The target was the signal transduction protein TRAP from Salinicoccus.

Target sequence: MILIDKDQNYRVIIKENFASIRTNTETKYYTIIENRGDIENSGYCVLNNVYVNEGMEGPFEARFLSRQSNLDTVDGYKALRVMKSESDAYYVILSLWEEEEDFHNWQNSTQYQSTHKKRGTQSGLDRDVVDRAQSFNFRFSLGGE

Starting antibody Fv, with heavy (HC) and light (LC) chains each numbered sequentially: VH: QVQLQESGPGLVKPSETLSLTCTVSGFSISGNVWHWVRQAPGKGLEWLGVITSHGGSHYNTPFTSRLTISVDTSKNQFSLKLSSVTAADTAVYYCARFSDTDPDHWGQGTLVTVSS VL: EIVLTQSPDFQSVTPKEKVTITCRASQSVDKYLHWYQQKPDQSPKLLIKHASTLESGIPSRFSGSGSGTDFTLTINSLEAEDAATYYCQQTYSLDLTFGQGTKLEIK

Predicted complex (target, then binder):
Amino acid sequence: MILIDKDQNYRVIIKENFASIRTNTETKYYTIIENRGDIENSGYCVLNNVYVNEGMEGPFEARFLSRQSNLDTVDGYKALRVMKSESDAYYVILSLWEEEEDFHNWQNSTQYQSTHKKRGTQSGLDRDVVDRAQSFNFRFSLGGE
Amino acid sequence: QVQLQESGPGLVKPSETLSLTCTVSGFSISGNVWHWVRQAPGKGLEWLGVITSHGGSHYNTPFTSRLTISVDTSKNQFSLKLSSVTAADTAVYYCARFSDTDPDHWGQGTLVTVSS
Amino acid sequence: EIVLTQSPDFQSVTPKEKVTITCRASQSVDKYLHWYQQKPDQSPKLLIKHASTLESGIPSRFSGSGSGTDFTLTINSLEAEDAATYYCQQTYSLDLTFGQGTKLEIK
Repeated sequence: MILIDKDQNYRVIIKENFASIRTNTETKYYTIIENRGDIENSGYCVLNNVYVNEGMEGPFEARFLSRQSNLDTVDGYKALRVMKSESDAYYVILSLWEEEEDFHNWQNSTQYQSTHKKRGTQSGLDRDVVDRAQSFNFRFSLGGE
Repeated sequence: QVQLQESGPGLVKPSETLSLTCTVSGFSISGNVWHWVRQAPGKGLEWLGVITSHGGSHYNTPFTSRLTISVDTSKNQFSLKLSSVTAADTAVYYCARFSDTDPDHWGQGTLVTVSS
Repeated sequence: EIVLTQSPDFQSVTPKEKVTITCRASQSVDKYLHWYQQKPDQSPKLLIKHASTLESGIPSRFSGSGSGTDFTLTINSLEAEDAATYYCQQTYSLDLTFGQGTKLEIK
């Protein structure tokens, strides 16, 4: 499956548990360690690039491998891929949404829960595990060629 | 200096499993993706598959039922197993590293003959 | 599957002549088309990366052009050591493919 940014800045190719993300400057390769839902080249794609501190790969991965999926109940959610970078300390959490607004609605709900009811679980990104200063995301509409 | 070297039996009987190992020296197998390519005598190059150091793999479609690529990071090696071989699998087998930014590296190739 | 079709399959050429080899892809591969040289009993050697980027240590008589579906490898002044088989390769998809090869011989 190929996911193509409408503006052609990102090209994501997924084959079973092997993936690549291609930009204008480089191609990076990934091992998919968690997948949910079907991938298609339509909708809204979020690539969350999470920098995982050295030695914390096990704790980080444990959050995804044993989770029960509540995402099937999230409006507009289509798919998830957790991808371990071959060449650096990043994991890419790919999420696919029917529309951009569906992602924003989910994101707002998550921030509310983190602020008022839960600590550490939704962020999943304890400061001992994740370096937020080096983490970033890219978001784009699909449908490029 | 980066070097790739194929090793394994040069003769395999029909219906048995072809098994090869690529030893990587001068460079860590981690941080890269690794390929197997073969070439039947007098024929062109045929890509077989790719593996990450964490076991993410993808195989050329005709081989998906017979091919297994594996990695052993502690030995800095990756391996190929091709089951149920026939004379059509007689070829020189190469291990290789391709990169957008770095030079290619290829092993010297090893001939595997499938014969009774 | 992306099929790469090279032309010609075989060419006998005179030293110092210009040689042109083409590679046509069954669908667009953008710029992700590469050229290899292979001499008898040797591993393939990368000449051109990303359609037109000459690899370090490759003589400047080699050049590549094209994008999308139509690509060309050019040897501007053929030398005797250029007798070899030439392959195009695409890395646009994760299902990598090679052309069938073009064999060059010296007259």

Every structure and binding outcome described here came from prediction, not measurement.

## Mutant 1: LC Ser93→Asp

The edit LC Ser93→Asp, in CDR-L3, was predicted to improve binding over the starting design. Serine had only grazed target Ile13, whereas aspartate formed a salt bridge with target Lys15. That lysine already paired with LC Asp95, and apparently had use for more negative charge nearby. This mutant became the running best.

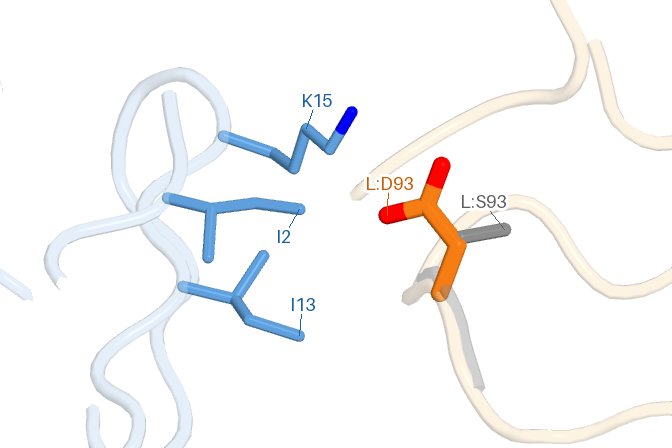
LC Ser93→Asp, with the old side chain in gray, the new one in orange, and target Ile2, Ile13 and Lys15 in blue. Only one of the repeated predictions is pictured each time, with dashes for its possible hydrogen bonds; the text follows the consensus of the predictions, so the two can differ.

## Mutant 2: LC Tyr32→Glu

With LC Tyr32→Glu in CDR-L1, the design scored far below the running best and was set aside. The tyrosine had lain against target Arg22, but the mutant could not be placed reliably on the target. Although glutamate might seem a natural partner for arginine, an aromatic ring offers it a broad surface, which charge alone probably could not replace.

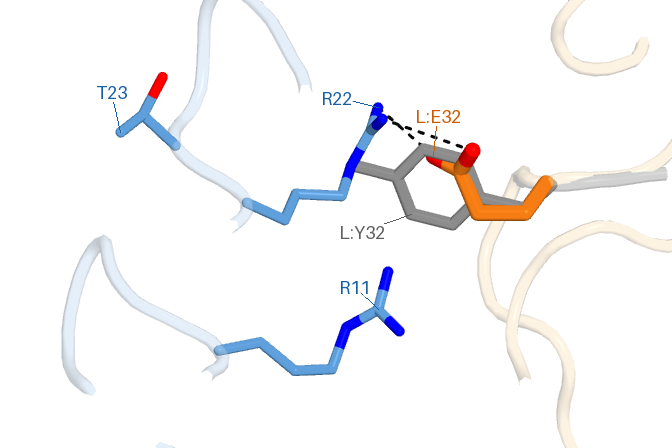
LC Tyr32→Glu beside target Arg11, Arg22 and Thr23.

## Mutant 3: HC Gly56→Leu

HC Gly56→Leu, in CDR-H2, was predicted to impair binding severely and was dropped. Glycine had sat just within reach of target Asn17, Phe18 and Thr31. The leucine mutant gave no dependable model of the complex, so the cause was uncertain: the side chain may have lacked room, or the loop may have needed glycine's backbone freedom.

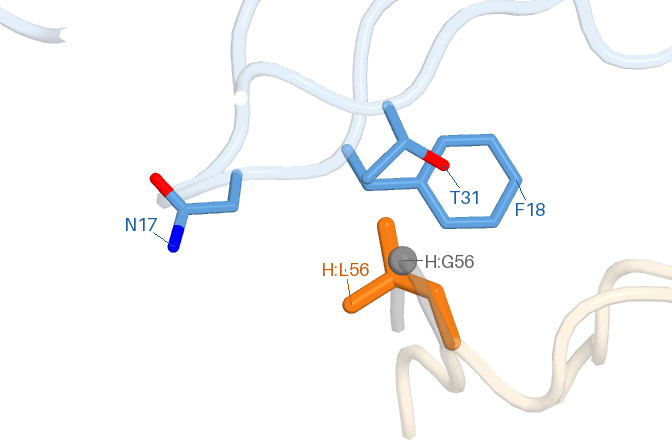
HC Gly56→Leu beside target Asn17, Phe18 and Thr31.

## Mutant 4: HC Ser53→Gly

The CDR-H2 mutant HC Ser53→Gly was predicted to bind more weakly than the running best. Serine had hydrogen-bonded to target Glu86 through both hydroxyl and backbone, and glycine kept only the backbone bond. HC Gly31 and Asn32 also lost backbone bonds to that glutamate. New contacts, from HC Thr52 to target Glu86 and from LC Tyr92 to target Arg11, did not compensate. Serine was retained; its hydroxyl probably helped organize the network around the target carboxylate.

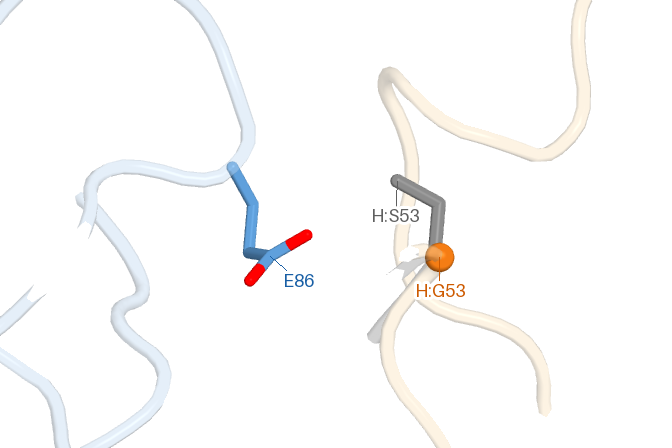
HC Ser53→Gly with target Glu86.

## Mutant 5: HC Gly56→Gln

HC Gly56→Gln scored below the running best and was discarded. Glutamine rested against target Asn17 and Thr31, and some packing appeared elsewhere. However, backbone hydrogen bonds were lost from HC Ser57 to target Asn17 and from HC Gly31 and Asn32 to target Glu86. Since both polar and hydrophobic replacements fared poorly, size or loop geometry seemed a likelier cause than polarity.

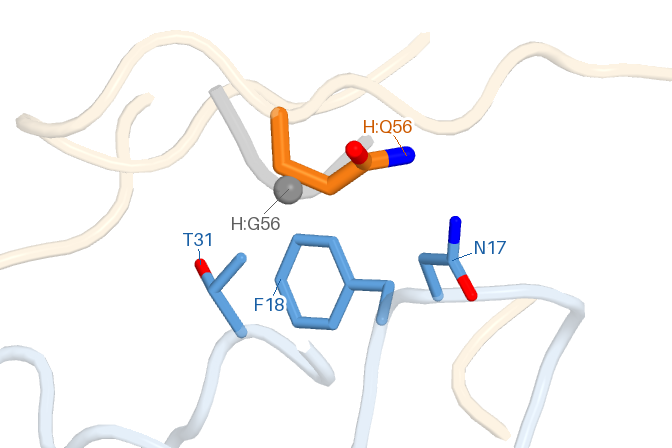
HC Gly56→Gln with target Asn17, Phe18 and Thr31.

## Mutant 6: LC Tyr92→Glu

In CDR-L3, LC Tyr92→Glu left predicted binding essentially unchanged. Glutamate preserved the packing against target Arg11 and the backbone hydrogen bond to target Arg22, while adding salt bridges to both. The cost of drawing charged groups out of water may have cancelled their attraction. The running best kept its tyrosine.

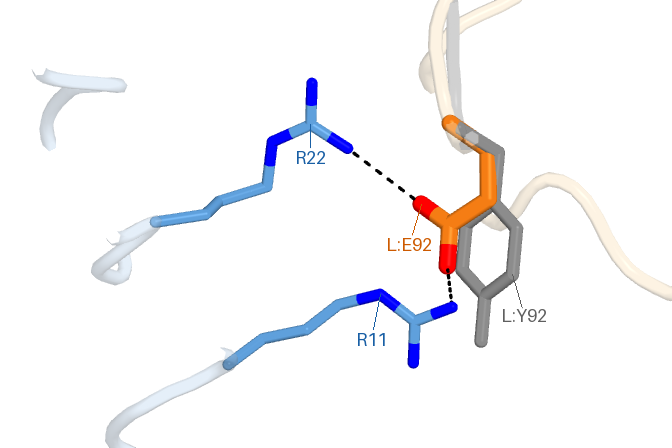
LC Tyr92→Glu with target Arg11 and Arg22.

## Mutant 7: HC Ser53→Tyr and HC Asp100→Tyr

Together, HC Ser53→Tyr in CDR-H2 and HC Asp100→Tyr in CDR-H3 were predicted to impair binding greatly, and neither was kept. Serine had hydrogen-bonded to target Glu86, and aspartate to the backbone and side chain of target Thr27. No trustworthy binding arrangement emerged for the mutant. Bulky rings could have disrupted either polar site, but their effects could not be separated.

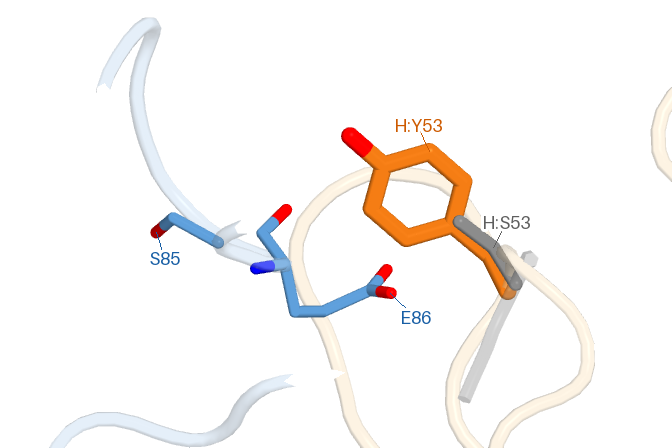
HC Ser53→Tyr, with the mutant overlaid on the earlier design's pose, beside target Ser85 and Glu86.

## Mutant 8: HC His58→Arg

Carrying HC His58→Arg in CDR-H2, the antibody was predicted to bind more tightly. Histidine had packed against target Lys15 and Phe18 and hydrogen-bonded to target Glu16. Arginine kept the packing and made a salt bridge with the glutamate, while LC Leu94 gained contact with target Tyr29. The new charge pair apparently outweighed any repulsion from nearby target Lys15. The edit joined LC Asp93 in the running best.

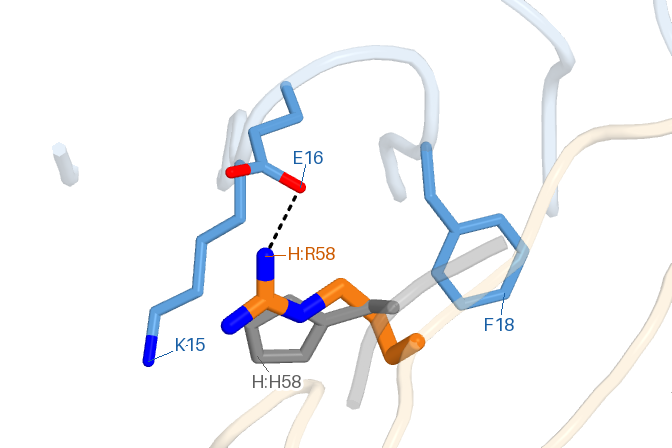
HC His58→Arg among target Lys15, Glu16 and Phe18.

## Mutant 9: HC Asp100→Glu

HC Asp100→Glu scored about level with the running best and was not adopted. The longer acid maintained the hydrogen bonds to target Thr27 and also reached target Arg22 in a salt bridge. Either acid therefore seemed to suit this position, with the added bridge perhaps offset by the cost of ordering a more flexible side chain.

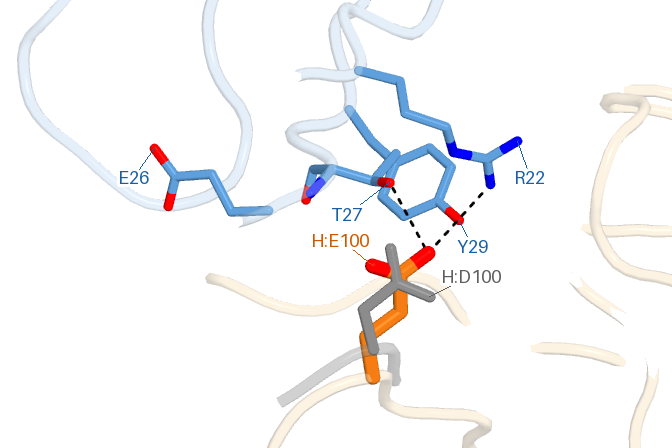
HC Asp100→Glu with target Arg22, Glu26, Thr27 and Tyr29.

## Mutant 10: LC Thr91→Asp and LC Leu94→Thr

The paired CDR-L3 edits LC Thr91→Asp and LC Leu94→Thr scored above the running best. LC Asp91 retained a backbone hydrogen bond to target Arg22 and added a salt bridge with it. LC Leu94 had touched target Ile13, Lys15, Phe18, Ala19 and Tyr29; the smaller threonine still met Ile13 and Phe18, and hydrogen-bonded to Lys15. HC Val33 lost contact with target Phe18. Better polar pairing plausibly repaid the lost packing, although neither edit could be credited alone. Both were carried forward.

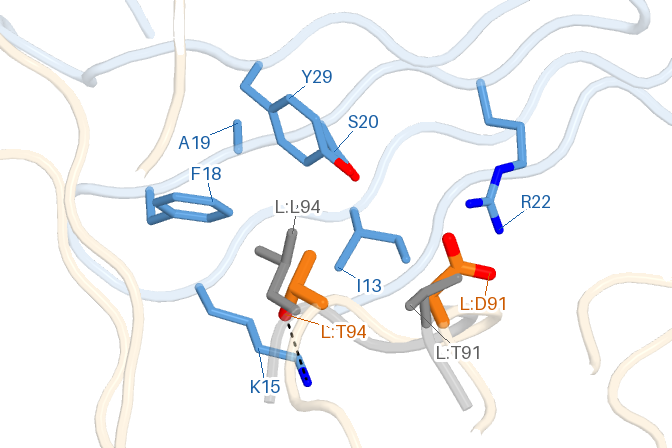
LC Thr91→Asp and LC Leu94→Thr with target Ile13, Lys15, Phe18, Ala19, Ser20, Arg22 and Tyr29.

## Mutant 11: HC His54→Tyr

Predicted binding hardly moved with HC His54→Tyr in CDR-H2. Like histidine, tyrosine lay against target Thr31 and Lys84, and it also reached target Glu86. The larger ring appeared to fit without adding anything useful, and histidine stayed.

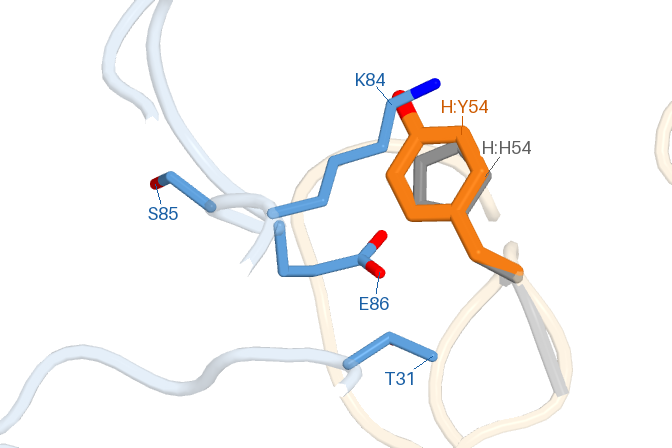
HC His54→Tyr beside target Thr31, Lys84, Ser85 and Glu86.

## Mutant 12: HC Arg58→Leu

HC Arg58→Leu was predicted to impair binding and was rejected. Leucine preserved the packing against target Lys15 and Phe18 but could not form arginine's salt bridge with target Glu16. Elsewhere, LC Asp93 and Thr94 lost their polar links to target Lys15, and HC Gly31 lost its bond to the backbone of target Glu86, though LC Thr94 newly touched target Ile2. Packing alone seemed insufficient at HC position 58.

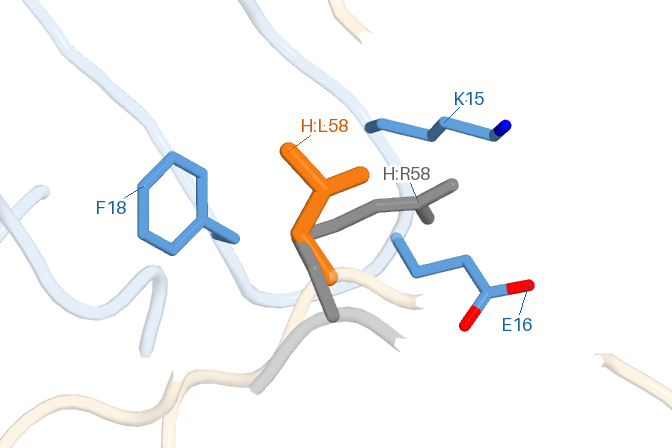
HC Arg58→Leu among target Lys15, Glu16 and Phe18.

## Mutant 13: HC Arg58→Gln and HC Asp100→Tyr

The mutant combining HC Arg58→Gln with HC Asp100→Tyr was predicted to bind far more weakly, so the running best stood. Glutamine stayed against target Lys15 and Phe18 without the bridge to Glu16, while tyrosine gave up the bonds to target Thr27 and found no lasting partner. Target Lys15 exchanged its bonds with LC Asp93 and Thr94 for bonds with HC Tyr59 and Thr61, and LC Thr94 left target Phe18. Both mutants containing HC Tyr100 had fallen steeply, which cast suspicion on that edit without isolating it.

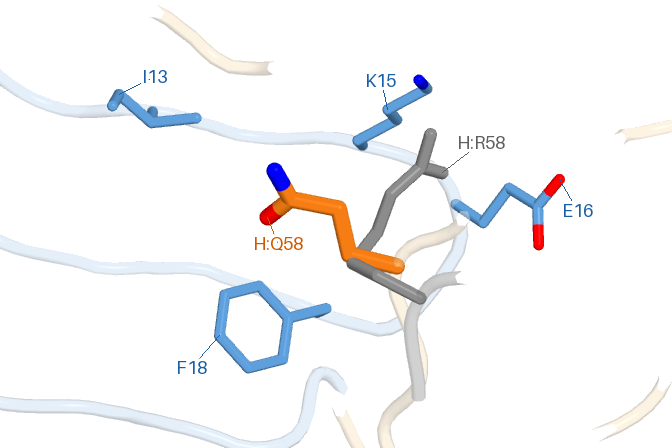
HC Arg58→Gln with target Ile13, Lys15, Glu16 and Phe18.

## Mutant 14: HC Asn32→Met and HC Val33→Ile

In CDR-H1, HC Asn32→Met with HC Val33→Ile scored roughly the same as the running best, and neither was kept. HC residue 32 bonded to target Glu86 through its backbone, which methionine also supplied, and isoleucine met target Tyr29 as valine had. An added hydrogen bond from LC Tyr92 to target Arg11 brought no evident benefit.

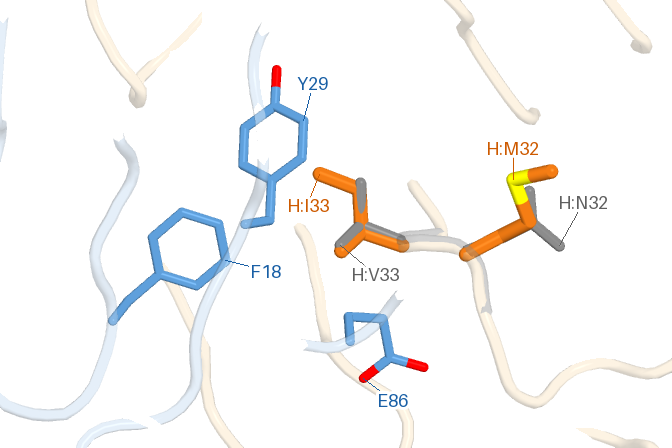
HC Asn32→Met and HC Val33→Ile with target Phe18, Tyr29 and Glu86.

## Mutant 15: HC His54→Glu

HC His54→Glu made little difference to predicted binding and was not carried forward. Glutamate kept histidine's packing against target Thr31 and Lys84 and added a salt bridge to the lysine. With histidine, tyrosine and glutamate performing alike, this position appeared tolerant of varied chemistry.

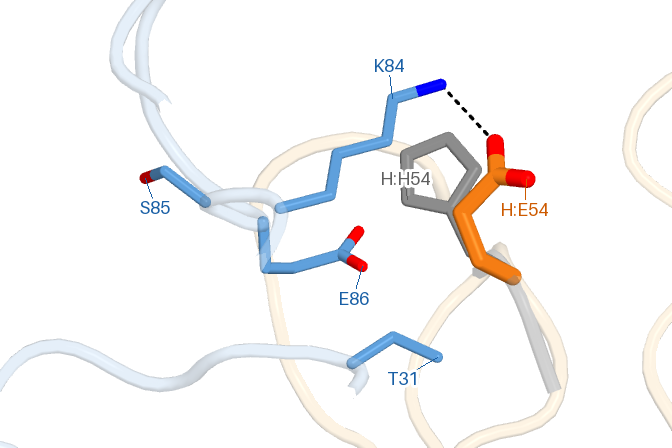
HC His54→Glu beside target Thr31, Lys84, Ser85 and Glu86.

## The final design

Mutant 10 was the overall best and scored far above the starting design. It carried HC His58→Arg, LC Thr91→Asp, LC Ser93→Asp and LC Leu94→Thr.

Final sequence: VH: QVQLQESGPGLVKPSETLSLTCTVSGFSISGNVWHWVRQAPGKGLEWLGVITSHGGSRYNTPFTSRLTISVDTSKNQFSLKLSSVTAADTAVYYCARFSDTDPDHWGQGTLVTVSS VL: EIVLTQSPDFQSVTPKEKVTITCRASQSVDKYLHWYQQKPDQSPKLLIKHASTLESGIPSRFSGSGSGTDFTLTINSLEAEDAATYYCQQDYDTDLTFGQGTKLEIK

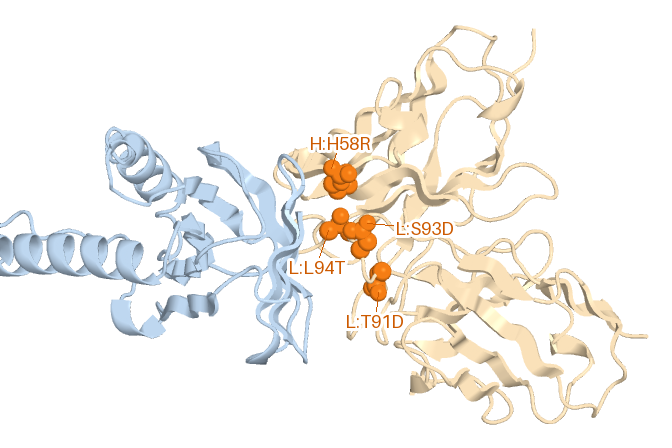
The final complex, with the target in pale blue, the binder in pale orange, and side chains differing from the start as orange spheres.

## What the target favored

The predictions favored an acidic, polar CDR-L3, with LC Asp93, Thr94 and Asp95 around target Lys15 and LC Asp91 facing target Arg22, although the edits at LC 91 and 94 were only assessed together. They also favored an aromatic ring at LC 32 against that arginine. In the heavy chain, they preferred arginine at HC 58 for target Glu16, a small hydroxyl side chain at HC 53 for target Glu86, and glycine at HC 56. Either acid at HC 100 served target Thr27, while HC Val50 and Thr52, never varied, packed against target Phe18.

The changes to avoid were large side chains at HC 56, glutamate at LC 32, glycine at HC 53, a neutral residue at HC 58 and, less certainly, tyrosine at HC 53 or 100. Extra salt bridges from LC 92, HC 54 and HC 100 brought no clear predicted gain, so a new charge pair was not in itself enough to improve a design.